# Recognizing a bacterial MarR-type protein with a minibinder

A surface that mixes nonpolar patches with charged side chains poses a double problem: a partner must cover the former while leaving the latter paired or in water. Here an 88-residue helical minibinder meets such a surface on a bacterial HTH marR-type domain-containing protein.

Target sequence: MACTSANEQLFDHLVRCETRLYNAVGERLKADHGIVASQFEFLRYLGRHPRSRVADIATTFAVGIGATSKGIDRLEARRWVRRVPNPEDRRSSLIELTPAGRDLVAAAEQTFREQLETLLAPAITDDQARTLMPVLAALRHALEQRNIGLPTG

Starting binder: MSKRKKFLKKLLDELGEILEELYENGKITGAEYYAAYVIARFLKELVEDFEDDEKFYKDLLEDIKKLYKEVTGMTDEEFEEFAKKFAN

All structures and binding effects described here are computed, not measured in a laboratory.

Initially, the binder's second helix supplies most contacts. Binder F42 lies against target F42, V63 and A67, while acidic binder residues pair with target R16, K30, K70, R74 and R78. Each candidate is compared with the baseline, the best design so far. Swaps always refer to the binder.

## Y37L, F42M and E45S

Together, Y37L, F42M and E45S are predicted to stabilize the complex. On the second helix, L37 rests against target T19, which tyrosine only grazed. Flexible M42 trades target F42, A67 and T68 for E41 and F61. S45 gives up target Y22 and V36, keeps its hydrogen bonds to S38 and adds one to the A37 backbone.

The binder shifts, bringing its Y33 against target V15 and its I39 against target A62. Smaller side chains may allow a closer fit, though no swap can be credited alone. All three enter the baseline.

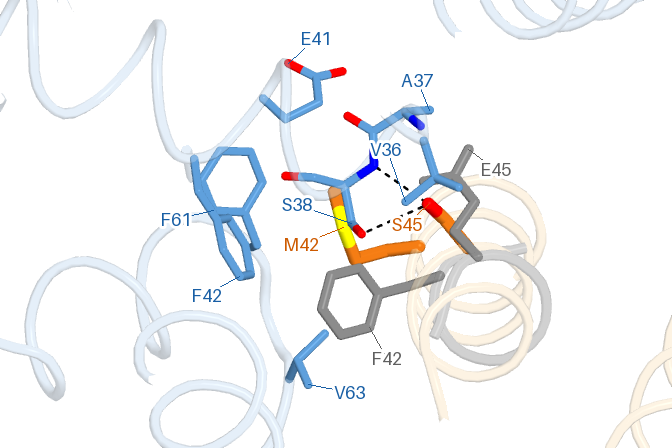
F42M and E45S near target A37, S38, F61 and V63, with old side chains gray, new ones orange and target residues blue. These views use one predicted model apiece and draw its polar contacts as dashes; the discussion ignores those that don't recur across predictions.

## E24Y and A31S

Predicted affinity decreases sharply with E24Y and A31S. On the first helix, Y24 replaces a salt bridge to target R16 with a hydrogen bond and loses a backbone bond to target M1. Binder S31 finds no lasting partner. Binder Y23 and Y33 also release target D12 and V15, suggesting a wider disturbance. The baseline stays.

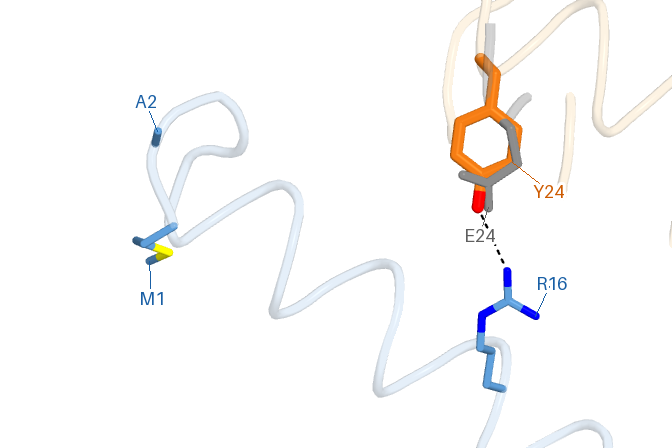
E24Y beside target M1, A2 and R16.

## Y34F, L46K and D63H

Y34F, L46K and D63H are expected to reduce affinity greatly. No reliable bound arrangement emerges, so only the old contacts offer clues. Phenylalanine lacks the hydroxyl that bonded to target E18, lysine puts charge where leucine met target S38 and F42, and histidine may disrupt a hydrogen bond to the backbone of target G64. None is kept.

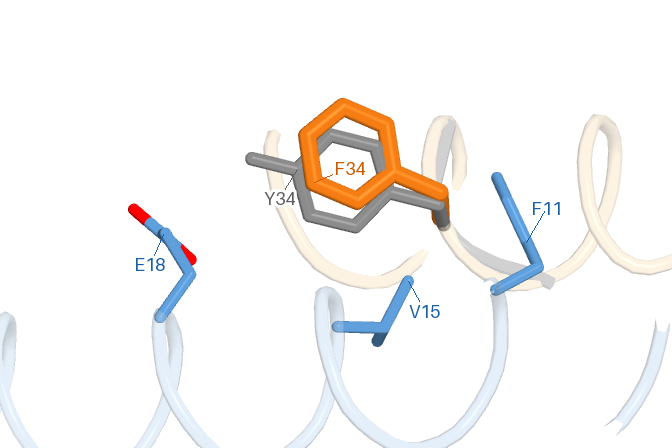
Y34F, superimposed on the baseline pose, near target F11, V15 and E18.

## K5Q and F50A

Computed binding is essentially unchanged by K5Q and F50A. Neither original residue, in the first helix and a loop respectively, consistently touches the target, which may explain the tolerance. Binder A50 merely brushes target R74. The baseline is retained.

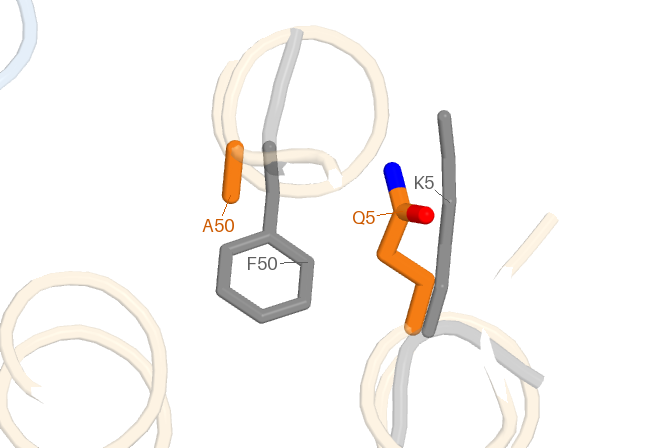
F50A and K5Q, with no target residue close enough to show.

## Y33R and L37I

Y33R with L37I is predicted to destabilize the complex severely. Binder Y33 covered target V15, whereas arginine sits near target R16 and probably repels it. Isoleucine, branched closer to the backbone than leucine, scarcely reaches target T19. Either could contribute, and both are dropped.

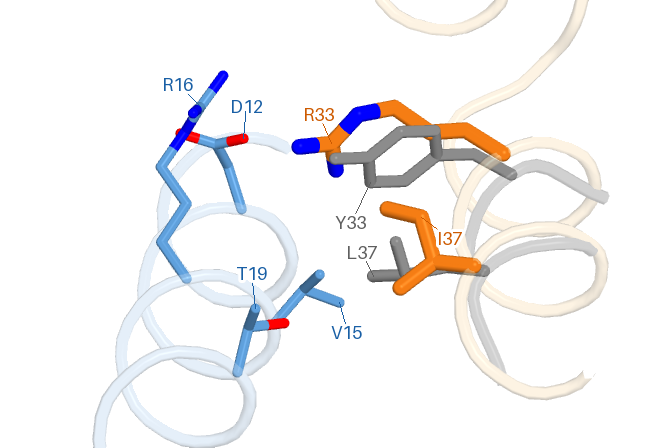
Y33R and L37I facing target D12, V15, R16 and T19.

## D49S and F56T

With D49S and F56T, computed binding goes down steeply. The binder can no longer be placed with confidence. Its D49 held target R74 through a salt bridge and a backbone hydrogen bond, while F56, on its third helix, covered target A67, K70 and R74. Small neutral replacements plausibly weaken both charge pairing and burial. The baseline stands.

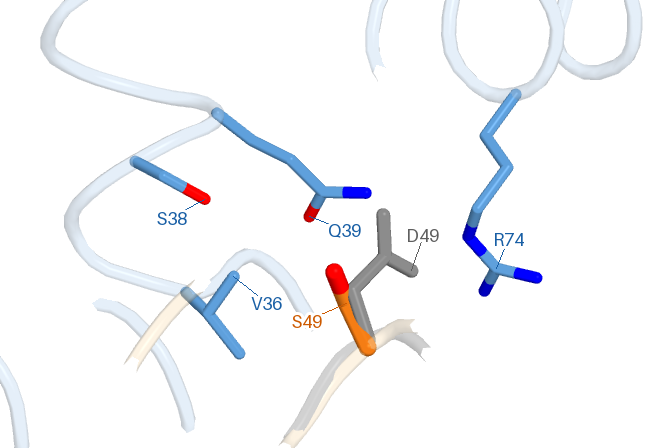
D49S with target V36, S38, Q39 and R74.

## E24K and D59A

E24K and D59A are expected to enhance affinity. Binder A59 lies against target G66 and A67 as aspartate did, perhaps sparing the cost of stripping water from a carboxylate. Binder K24 loses its links to target M1 and R16, so that salt bridge appears dispensable and is unlikely to explain the E24Y candidate by itself. Both swaps join the baseline, their separate contributions unknown.

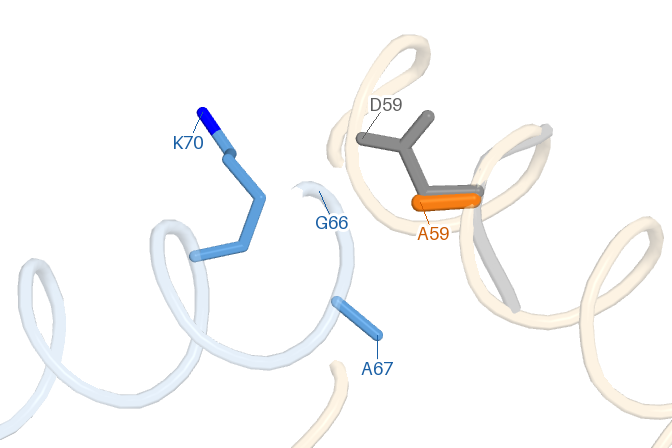
D59A beside target G66, A67 and K70.

## D53E and F82Y

Predicted affinity decreases with D53E and F82Y. In the binder's loop, the longer E53 keeps the salt bridge to target K70 but no longer nestles against it, and binder F56 leaves target A67. Binder position 82 has no persistent contact either way, so suspicion falls tentatively on the loop. Neither swap is adopted.

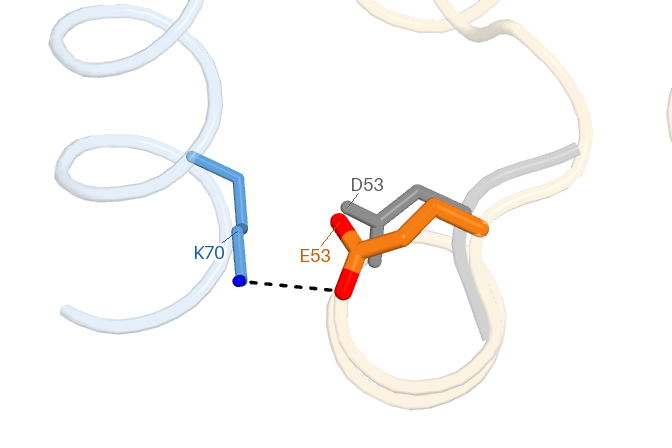
D53E next to target K70.

## F50A, E51G and D53E

Combining F50A, E51G and D53E is predicted to destabilize the complex strongly. No dependable pose results. Glycine removes the side chain that paired with target R74 and may loosen the loop, while the partner of target K70 changes too. The baseline keeps its loop.

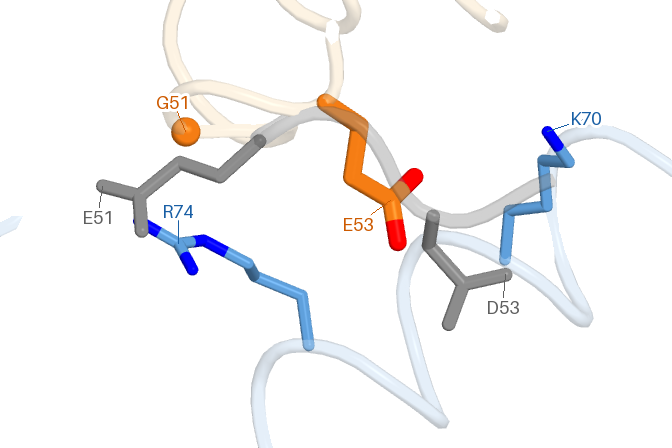
E51G and D53E with target K70 and R74.

## L43E, L46F and E48D

A large decrease in predicted affinity follows L43E, L46F and E48D. Binder E43 replaces a nonpolar contact with target V63 by a charge that hardly engages it. The shorter D48 loses the salt bridge to target K30. Binder F46 reaches further, to target V63 and A67, but broader contact does not rescue the candidate, which is set aside.

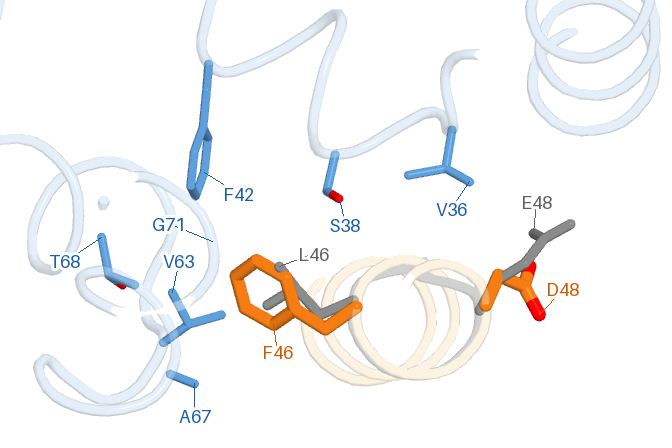
L46F and E48D near target V36, S38, F42, V63 and A67.

## N25S and D53E

Computed binding goes down markedly for N25S with D53E. Binder position 25 has no regular partner before or after. E53 again keeps only its charge pairing with target K70, and binder F56 loses target A67. These modest changes do not explain so large a drop. The baseline holds.

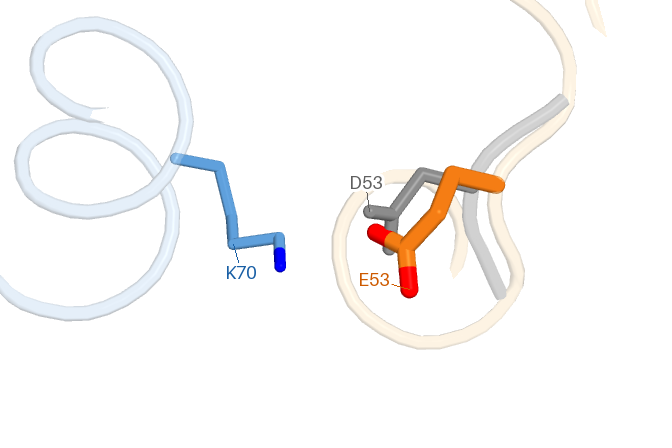
D53E and the neighbouring target K70.

## F50A and D53E

The pair F50A and D53E is expected to reduce affinity. Here E53 preserves both kinds of contact with target K70, and A50 remains unengaged, so the contacts offer no explanation. Since F50A was tolerated earlier, D53E is the likelier cause. Both are left behind.

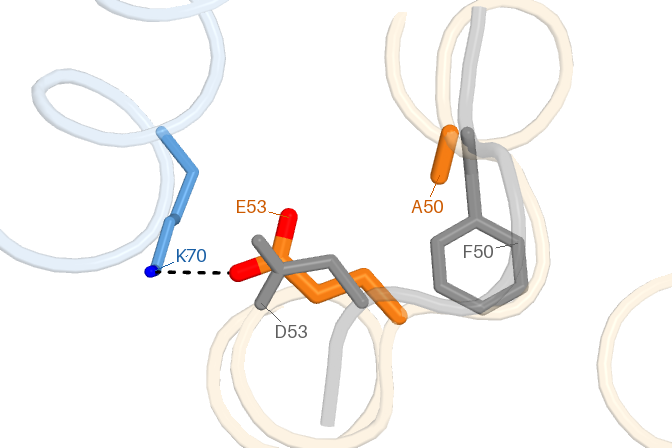
D53E and F50A, shown with target K70.

## E20I, E48Y and E51F

E20I, E48Y and E51F are predicted to destabilize the complex substantially. The glutamates formed salt bridges with target R16, K30 and R74, respectively, and their replacements make glancing contact at most. Binder Y34 also loses its hydrogen bond to target E18. Bulk apparently cannot replace this set of charges, and the baseline remains.

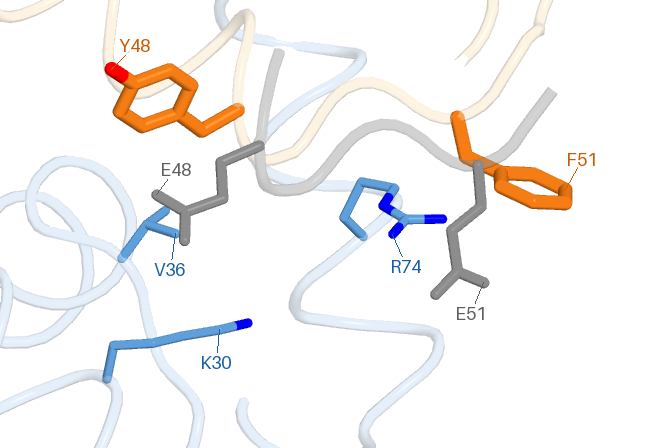
E48Y and E51F near target K30, V36 and R74.

## A35K and E51G

Predicted affinity decreases greatly with A35K and E51G. Binder K35, like alanine, has no stable partner, while G51 abandons target R74. Binder F50 now meets target A67, K70 and G71, as binder K55 and F56 lose contacts in that region. This suggests an unfavorable loop rearrangement, though A35K may contribute. Neither is carried forward.

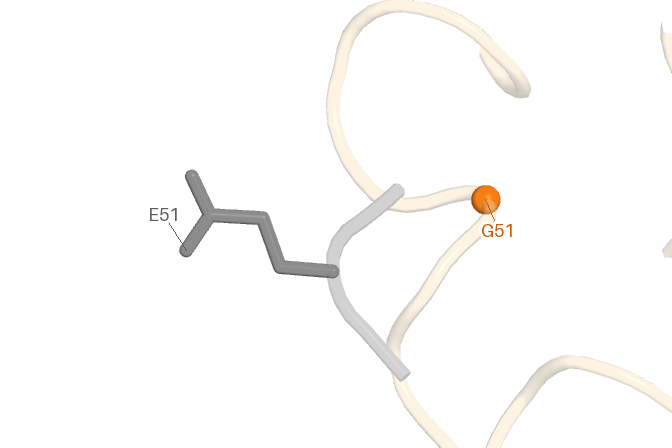
E51G, with the old binder overlaid on the new pose and no target residue near enough to draw.

## K5Q and E14K

K5Q and E14K leave predicted affinity about the same. Both positions lie on the binder's first helix without sustained target contact, consistent with their indifference to these charge changes. The baseline is unchanged.

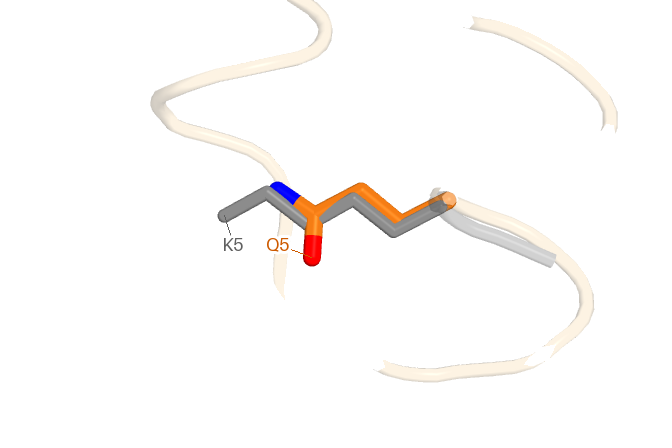
K5Q, with no target residue in drawing range.

## The design carrying E24K, Y37L, F42M, E45S and D59A

The best design overall carries these five swaps, and its predicted affinity is far above that of the start.

Final binder: MSKRKKFLKKLLDELGEILEELYKNGKITGAEYYAALVIARMLKSLVEDFEDDEKFYKALLEDIKKLYKEVTGMTDEEFEEFAKKFAN

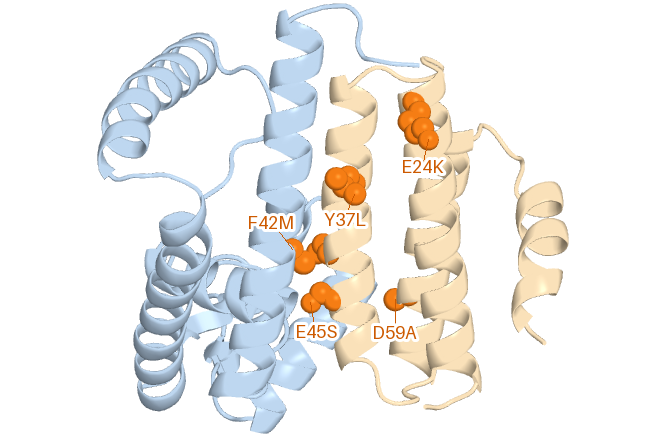
The final complex, with the target pale blue, the binder pale orange and side chains that differ from the start as orange spheres.

## What this target wants

The predictions favor nonpolar coverage along the binder's second helix: Y33 on target V15, M42 on target F61 and V63, L43 on target V63, and L46 on target F42. On the third helix, they favor aromatic F56 and small, neutral A59 around target A67. Hydrogen bonds accompany this packing, from binder Y34 to target E18 and from compact S45 to target A37 and S38.

Complementary charges complete the modelled interface. Binder E20 and E48 pair with target R16 and K30, binder D49 and E51 with target R74, binder D53 with target K70, and binder R41 with target E18.

Although swaps were only assessed in groups, the predictions argue against placing charge at binder positions 33, 43 or 46, stripping the acids facing target R74, shortening binder E48 or lengthening binder D53.